The target was the mitochondrial-like single-stranded DNA-binding protein, isoform X1, of the scorpion Centruroides sculpturatus.

Target sequence, possibly a single domain: MNDCINQVTLLGRVGMDPQMRGSESNKVLIFTLATNTNYKYGSGETRQKTEWHRISVFREHLRSNLNQYLKKGSRVFVQGRIMYGEIKDSSGISHVTTTIVADDVVFLGDSRSRQIEQDED

Starting sequence of the 77-residue minibinder: SELRRELEEYGSVDFNIVKDFVEEYGTEELMEELEDISDDFGEAIEEAGEEEEGEVYEAALVLLLKLVDFVEEEYNQ

The site consisted of β-strands and adjoining loops, with hydrophobic target residues such as Val28, Phe58 and Ile87 among the basic Arg21, Arg54 and Arg81. Binder residues 11, 13 and 15 made backbone hydrogen bonds along target Glu86 and Lys88, while the binder's third and fourth helices supplied side-chain contacts. All structures and outcomes were computed rather than measured, with each statement about binding drawn from a prediction of the interface.

## Glu58Met and Lys66Phe

The first mutant carried Glu58Met and Lys66Phe in the binder's fourth helix and was predicted to bind better than the starting design. Met58 still lay against target Phe58 but gave up a salt bridge to Arg81. Lys66 had sat near target Arg54, whereas Phe66 rested on target Ile87, His95, Val96 and Thr97. Exchanging charge repulsion for packing plausibly helped, although neither substitution was isolated. Both entered the running best.

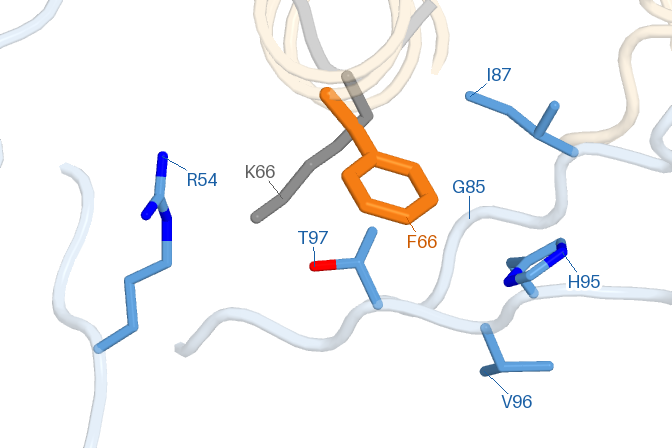
Lys66Phe is shown with the old side chain gray, the new one orange, and target residues including Arg54, Ile87 and His95 blue. Only one of the repeated predictions is pictured each time, with dashes for its possible hydrogen bonds; a bond that most other predictions lack is treated as absent in the text.

## Glu46Asp

Glu46Asp, in the third helix, left predicted binding essentially unchanged. The glutamate had been close to target Glu60, and the shorter aspartate made no consistent contact. Any repulsion between the acids apparently cost little, and the substitution was not kept.

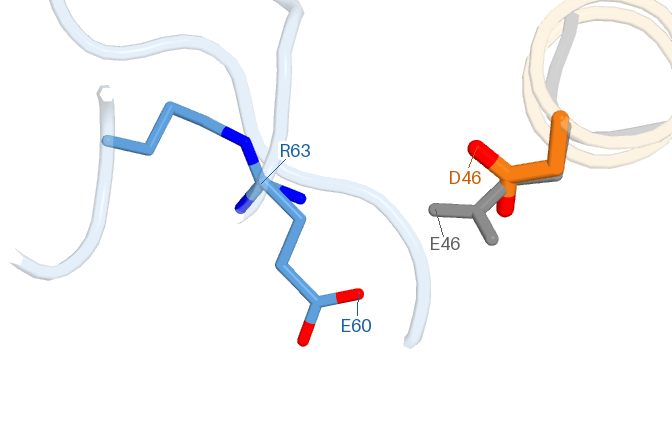
Glu46Asp is shown beside target Glu60 and Arg63.

## Gly42Ser and Phe66Val

With Gly42Ser in the third helix and Phe66Val in the fourth, predicted affinity was lower. Serine settled against target Asn26, which glycine had only grazed. Valine retained target Ile87 and Thr97 but no longer reached His95 or Val96, so the smaller side chain may have covered too little surface. The pair was discarded.

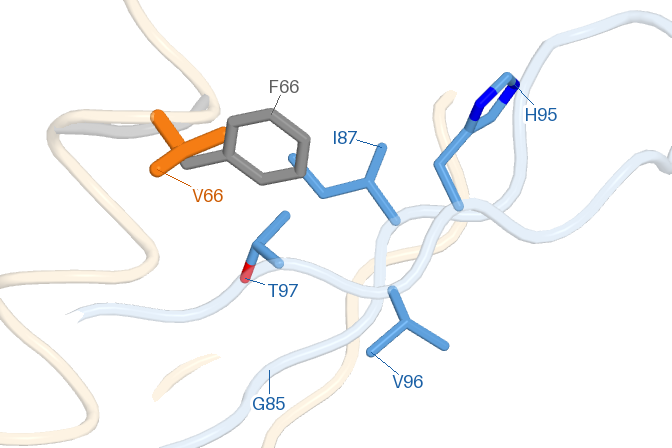
Phe66Val is shown with target Ile87, His95, Val96 and Thr97.

## Gly11Asp and Lys19Arg

The mutant combining Gly11Asp in a loop with Lys19Arg in the second helix was predicted to bind worse and was dropped. Asp11 preserved the backbone hydrogen bond to target Glu86, while Arg19 largely lost the lysine's contact with target Ser90. Glycine permits backbone angles that other residues adopt less readily, so loop strain was another possible cause.

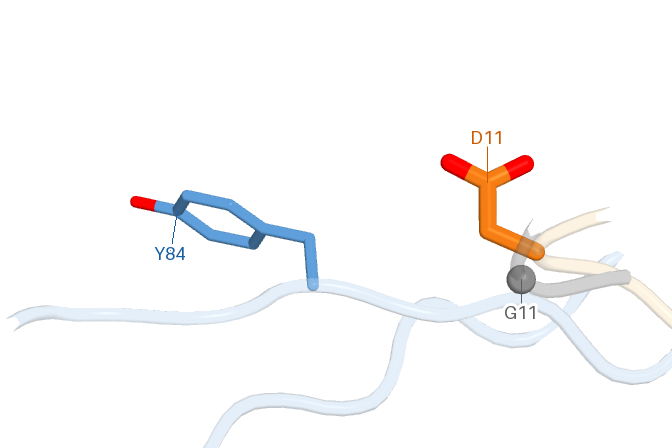
Gly11Asp is shown near target Tyr84.

## Ala59Val and Val68Ile

Ala59Val and Val68Ile, both in the fourth helix, made predicted binding far weaker and were rejected. Residue 59 still met target Met83, and residue 68 remained marginal to target Arg21. Binder Phe66 shifted from target Ile87, His95 and Val96 toward Arg54 and Thr98. Added bulk may have displaced the helix, but the contacts did not explain so large a loss.

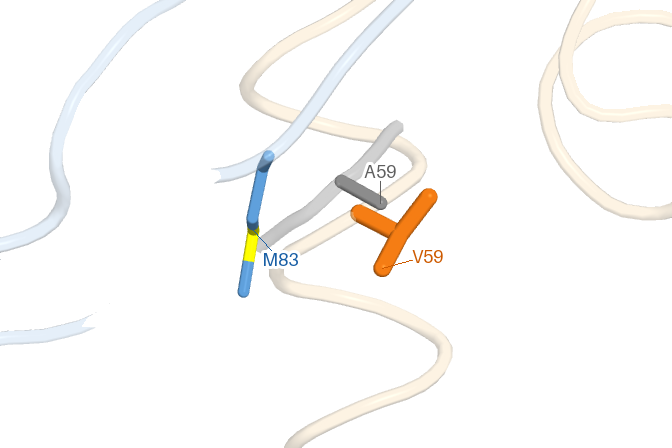
Ala59Val is shown with target Met83.

## Gly42Arg and Met58Lys

Gly42Arg together with Met58Lys gave lower predicted affinity, leaving the running best unchanged. Arg42 reached target Asn26 and hydrogen-bonded to the backbone of Lys27, but also approached Arg63. Lys58 kept the methionine's contact with target Phe58 while nearing Arg81. Each substitution thus placed positive charge beside a target arginine, although their separate effects could not be assigned.

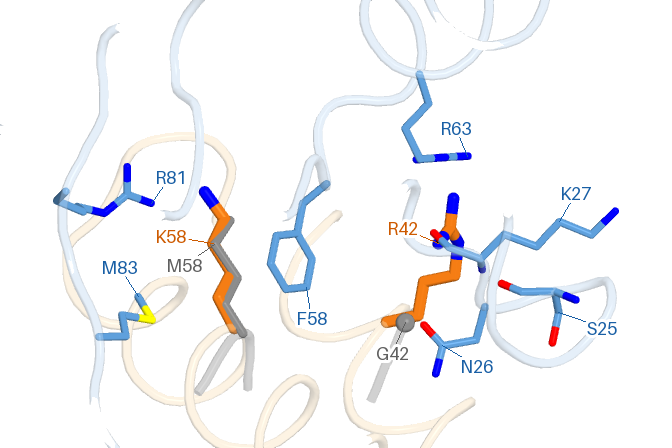
Gly42Arg and Met58Lys are shown with target Asn26, Lys27, Phe58, Arg63 and Arg81.

## Ser12Val and Leu63Phe

A mutant with Ser12Val in the binder's strand and Leu63Phe in its fourth helix was predicted to bind far worse and was discarded. Ser12 had brushed target Glu86, and Leu63 had rested on target Gly85. The mutant could not be placed reliably, so its contacts were unknown. A rigid ring might have crowded the neighboring backbone pairing.

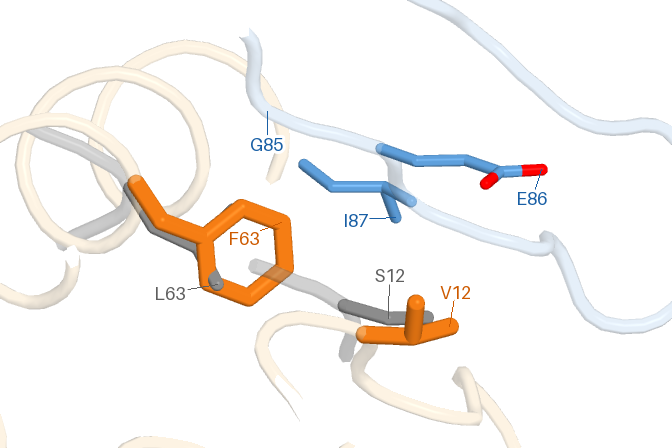
Leu63Phe and Ser12Val are shown with target Gly85, Glu86 and Ile87.

## Met58Phe and Phe66Ala

Combining Met58Phe with Phe66Ala made predicted affinity far lower, and neither was retained. Again, no dependable binding geometry emerged. Alanine presumably could not replace the ring that had covered target Ile87 and His95 through Thr97, but the new phenylalanine might also have fitted poorly where methionine had met target Phe58.

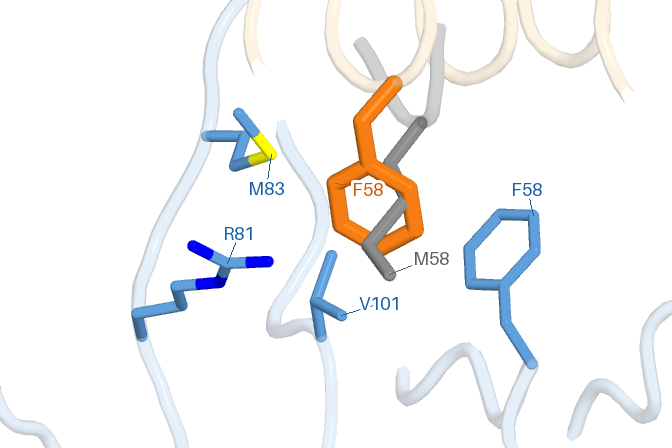
Met58Phe is shown with target Phe58, Arg81, Met83 and Val101.

## Phe15Val

On its own, Phe15Val in the second helix gave weaker predicted binding and was not adopted. Valine maintained the backbone hydrogen bond to target Lys88 and packed against Lys88 and Asp89, but lost Ile87. Binder Phe66 also left target Ile87, His95 and Val96. The ring at position 15 therefore seemed to support packing around this target strand beyond what backbone bonding provided.

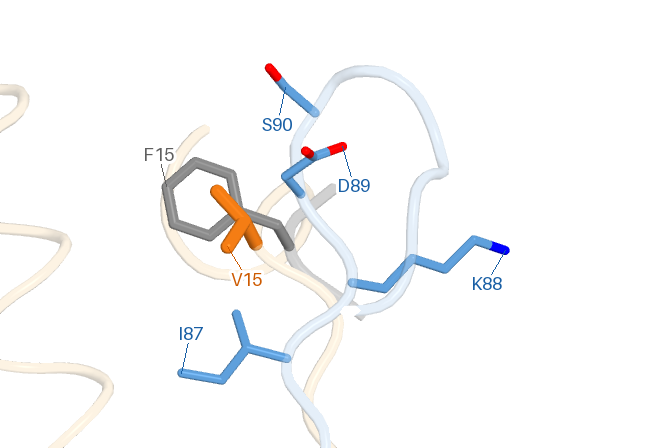
Phe15Val is shown beside target Ile87, Lys88, Asp89 and Ser90.

## Phe70Glu

The Phe70Glu mutant, altered late in the fourth helix, was predicted to bind about as well as the running best, which stood. Phenylalanine had contacted target Ile87, Asp89 and His95, whereas glutamate only skimmed Ile87. The ring appeared dispensable, although new contacts, including those of binder Val13 and Leu63 with target Ile87, may have compensated.

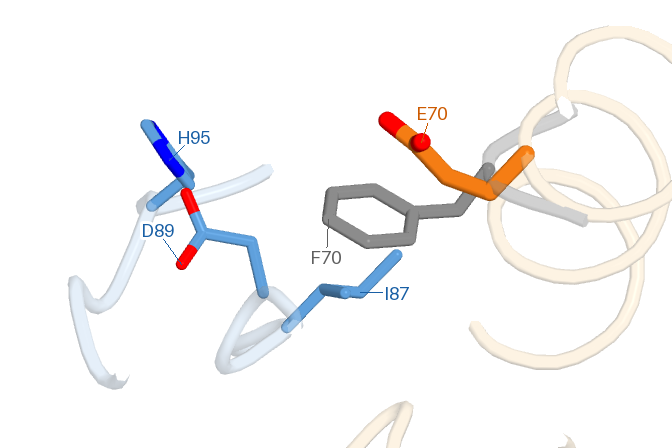
Phe70Glu is shown with target Ile87, Asp89 and His95.

## Ser38Gln and Phe70Asn

When Ser38Gln in the third helix accompanied Phe70Asn, predicted affinity was lower, and both were set aside. Serine had lightly touched the target loop around Ser23, while glutamine hydrogen-bonded to the backbone of target Arg21. Asn70 lost most of the ring's packing. Because removing that ring had been tolerated, Gln38 was a plausible cause despite its new bond, but it was not tested alone.

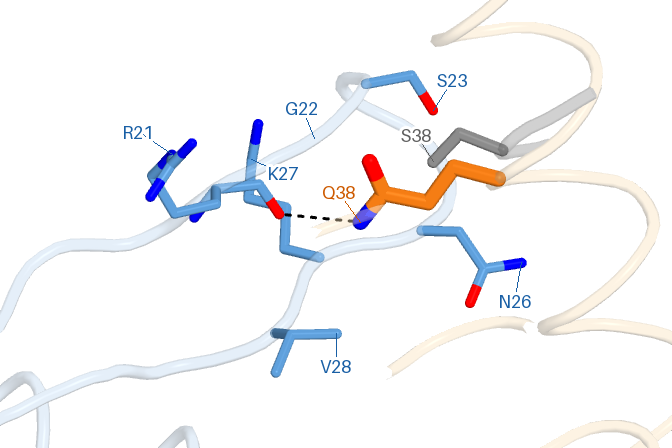
Ser38Gln is shown with target Arg21, Gly22, Ser23 and Asn26.

## Phe15Glu and Leu67Ile

Phe15Glu with Leu67Ile in the fourth helix produced far weaker predicted binding and was rejected. Both original side chains had leaned on target Ile87; glutamate lost that contact and isoleucine scarcely made it. The backbone bond to target Lys88 survived. Uncovering a hydrophobic residue and setting an acid against target Asp89 could both have contributed.

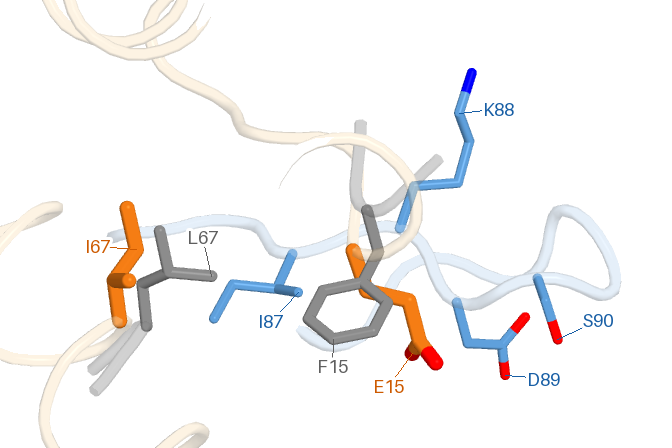
Phe15Glu and Leu67Ile are shown with target Ile87 through Ser90.

## Phe15Tyr and Leu65Gln

The mutant bearing Phe15Tyr and Leu65Gln was predicted to bind far worse and was not kept. Tyrosine held the contacts with target Lys88 and Asp89 but not Ile87. In the fourth helix, Leu65 had covered target Arg21 and Val28, which glutamine hardly reached. Both substitutions added polarity where nonpolar packing was probably preferred.

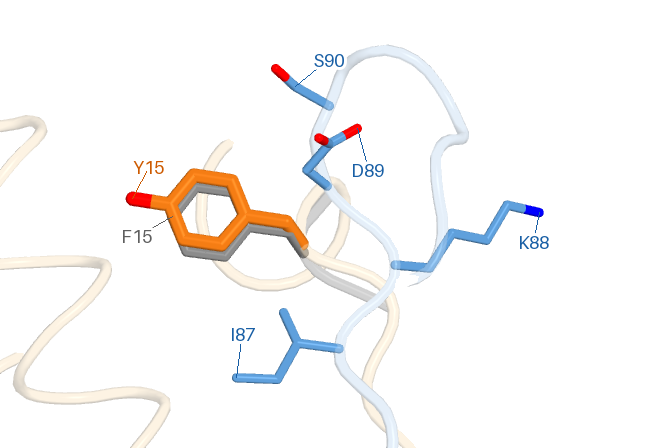
Phe15Tyr is shown beside target Ile87 through Ser90.

## Leu61Ser

The single substitution Leu61Ser, in the fourth helix, gave higher predicted affinity and joined the running best. Leucine had lain against target Val28 and Phe58; serine kept Phe58 and hydrogen-bonded to Asn26. Binder Ser38 and Asp39 gained hydrogen bonds to target Ser23, and Asp39 also bonded to the backbone of target Glu24 while losing a bond to Ser25. The small polar residue probably let this target loop settle against the third helix.

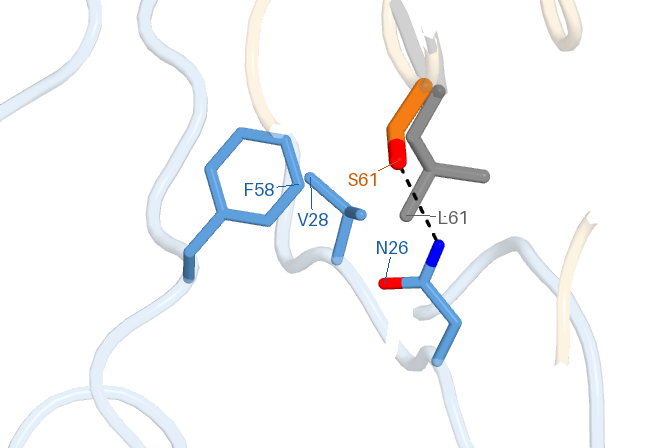
Leu61Ser is shown with target Asn26, Val28 and Phe58.

## Met58Lys and Phe70Arg

Adding Met58Lys and Phe70Arg made predicted binding stronger, and both were carried forward. Lys58 stayed on target Phe58 despite the nearby Arg81, and Arg70 kept only glancing contact with target Asp89 and His95. Binder Leu63 gained target Ile87 as binder Phe15 and Phe66 lost it, the latter turning toward target Arg54 and Thr98. These contacts did not readily explain the gain. Lys58 had also appeared in a mutant with weaker predicted binding, so its nearness to a like charge did not decide the outcome alone.

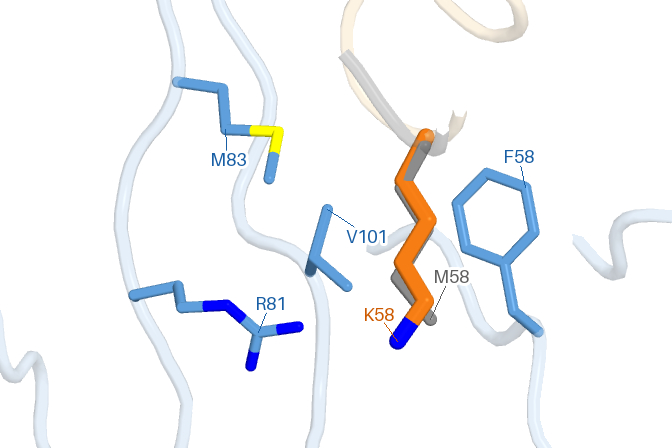
Met58Lys is shown with target Phe58, Arg81, Met83 and Val101.

## Ser61Leu and Phe66Lys

Ser61Leu and Phe66Lys restored two starting residues, and predicted affinity was far lower. Leu61 lost the hydrogen bond to target Asn26, and binder Ser38 and Asp39 lost bonds to the same loop. Lys66 still touched target Thr97 but put a positive charge beside Arg54, where the ring had packed. The result agreed with the earlier gains involving these positions, and the running best was retained.

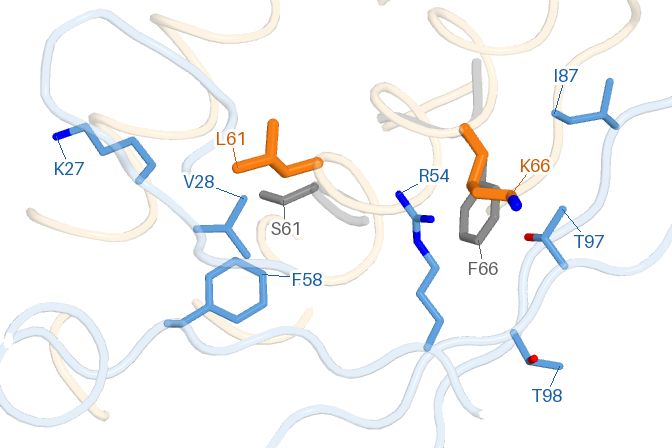
Phe66Lys and Ser61Leu are shown with target Val28, Arg54, Phe58 and Thr97.

## Arg70Glu

After Arg70Glu, predicted binding was about the same, so arginine remained. Faint contacts with target Asp89 and His95 gave way to a faint one with Ile87. Tolerance of a charge reversal suggested that position 70 contributed little.

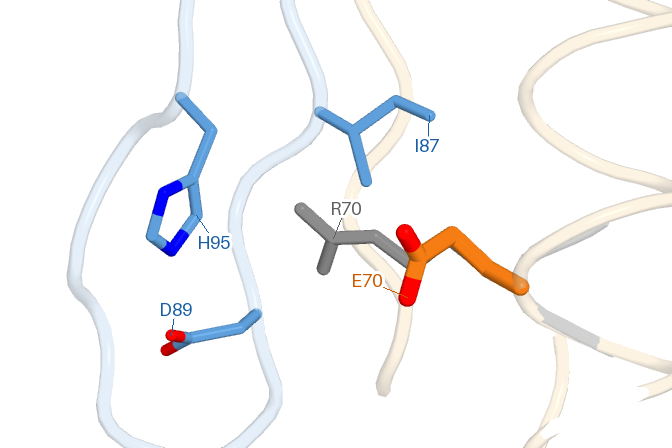
Arg70Glu is shown with target Ile87, Asp89 and His95.

## What the predictions favored

The best design overall carried Glu58Lys, Leu61Ser, Lys66Phe and Phe70Arg. It had a confidently modelled interface and was predicted to bind far better than the start.

Final sequence: SELRRELEEYGSVDFNIVKDFVEEYGTEELMEELEDISDDFGEAIEEAGEEEEGEVYKAASVLLLFLVDRVEEEYNQ

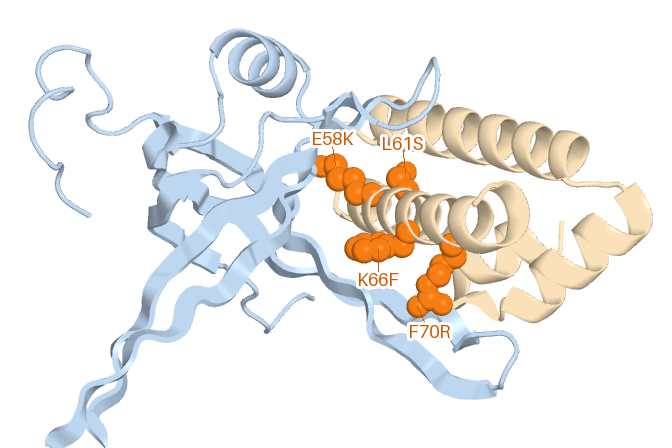
The final complex is shown with the target pale blue, the binder pale orange, and side chains differing from the start as orange spheres.

The predictions favored a binder that paired its backbone with target Glu86 and Lys88 and laid nonpolar side chains across the strands: Val62 on target Phe58, Leu63 and Leu67 around target Ile87, and Leu65 on target Val28. Binder Glu50, Glu55 and Asp69 formed salt bridges with target Arg59, Arg81 and Arg21, respectively, although these were never varied.

The clearest preferences, each isolated by a single substitution, were phenylalanine over valine at binder position 15 and a small, hydrogen-bonding serine over leucine at 61. Paired substitutions pointed to an aromatic ring at 66, since every mutant placing lysine, valine or alanine there had weaker predicted binding. Position 58 accommodated the long, flexible methionine or lysine, and position 70 accepted either charge. On the less certain evidence of pairs, the predictions also favored keeping Gly11 and avoiding added bulk at 59 and 63 or added polarity at 15 and 65.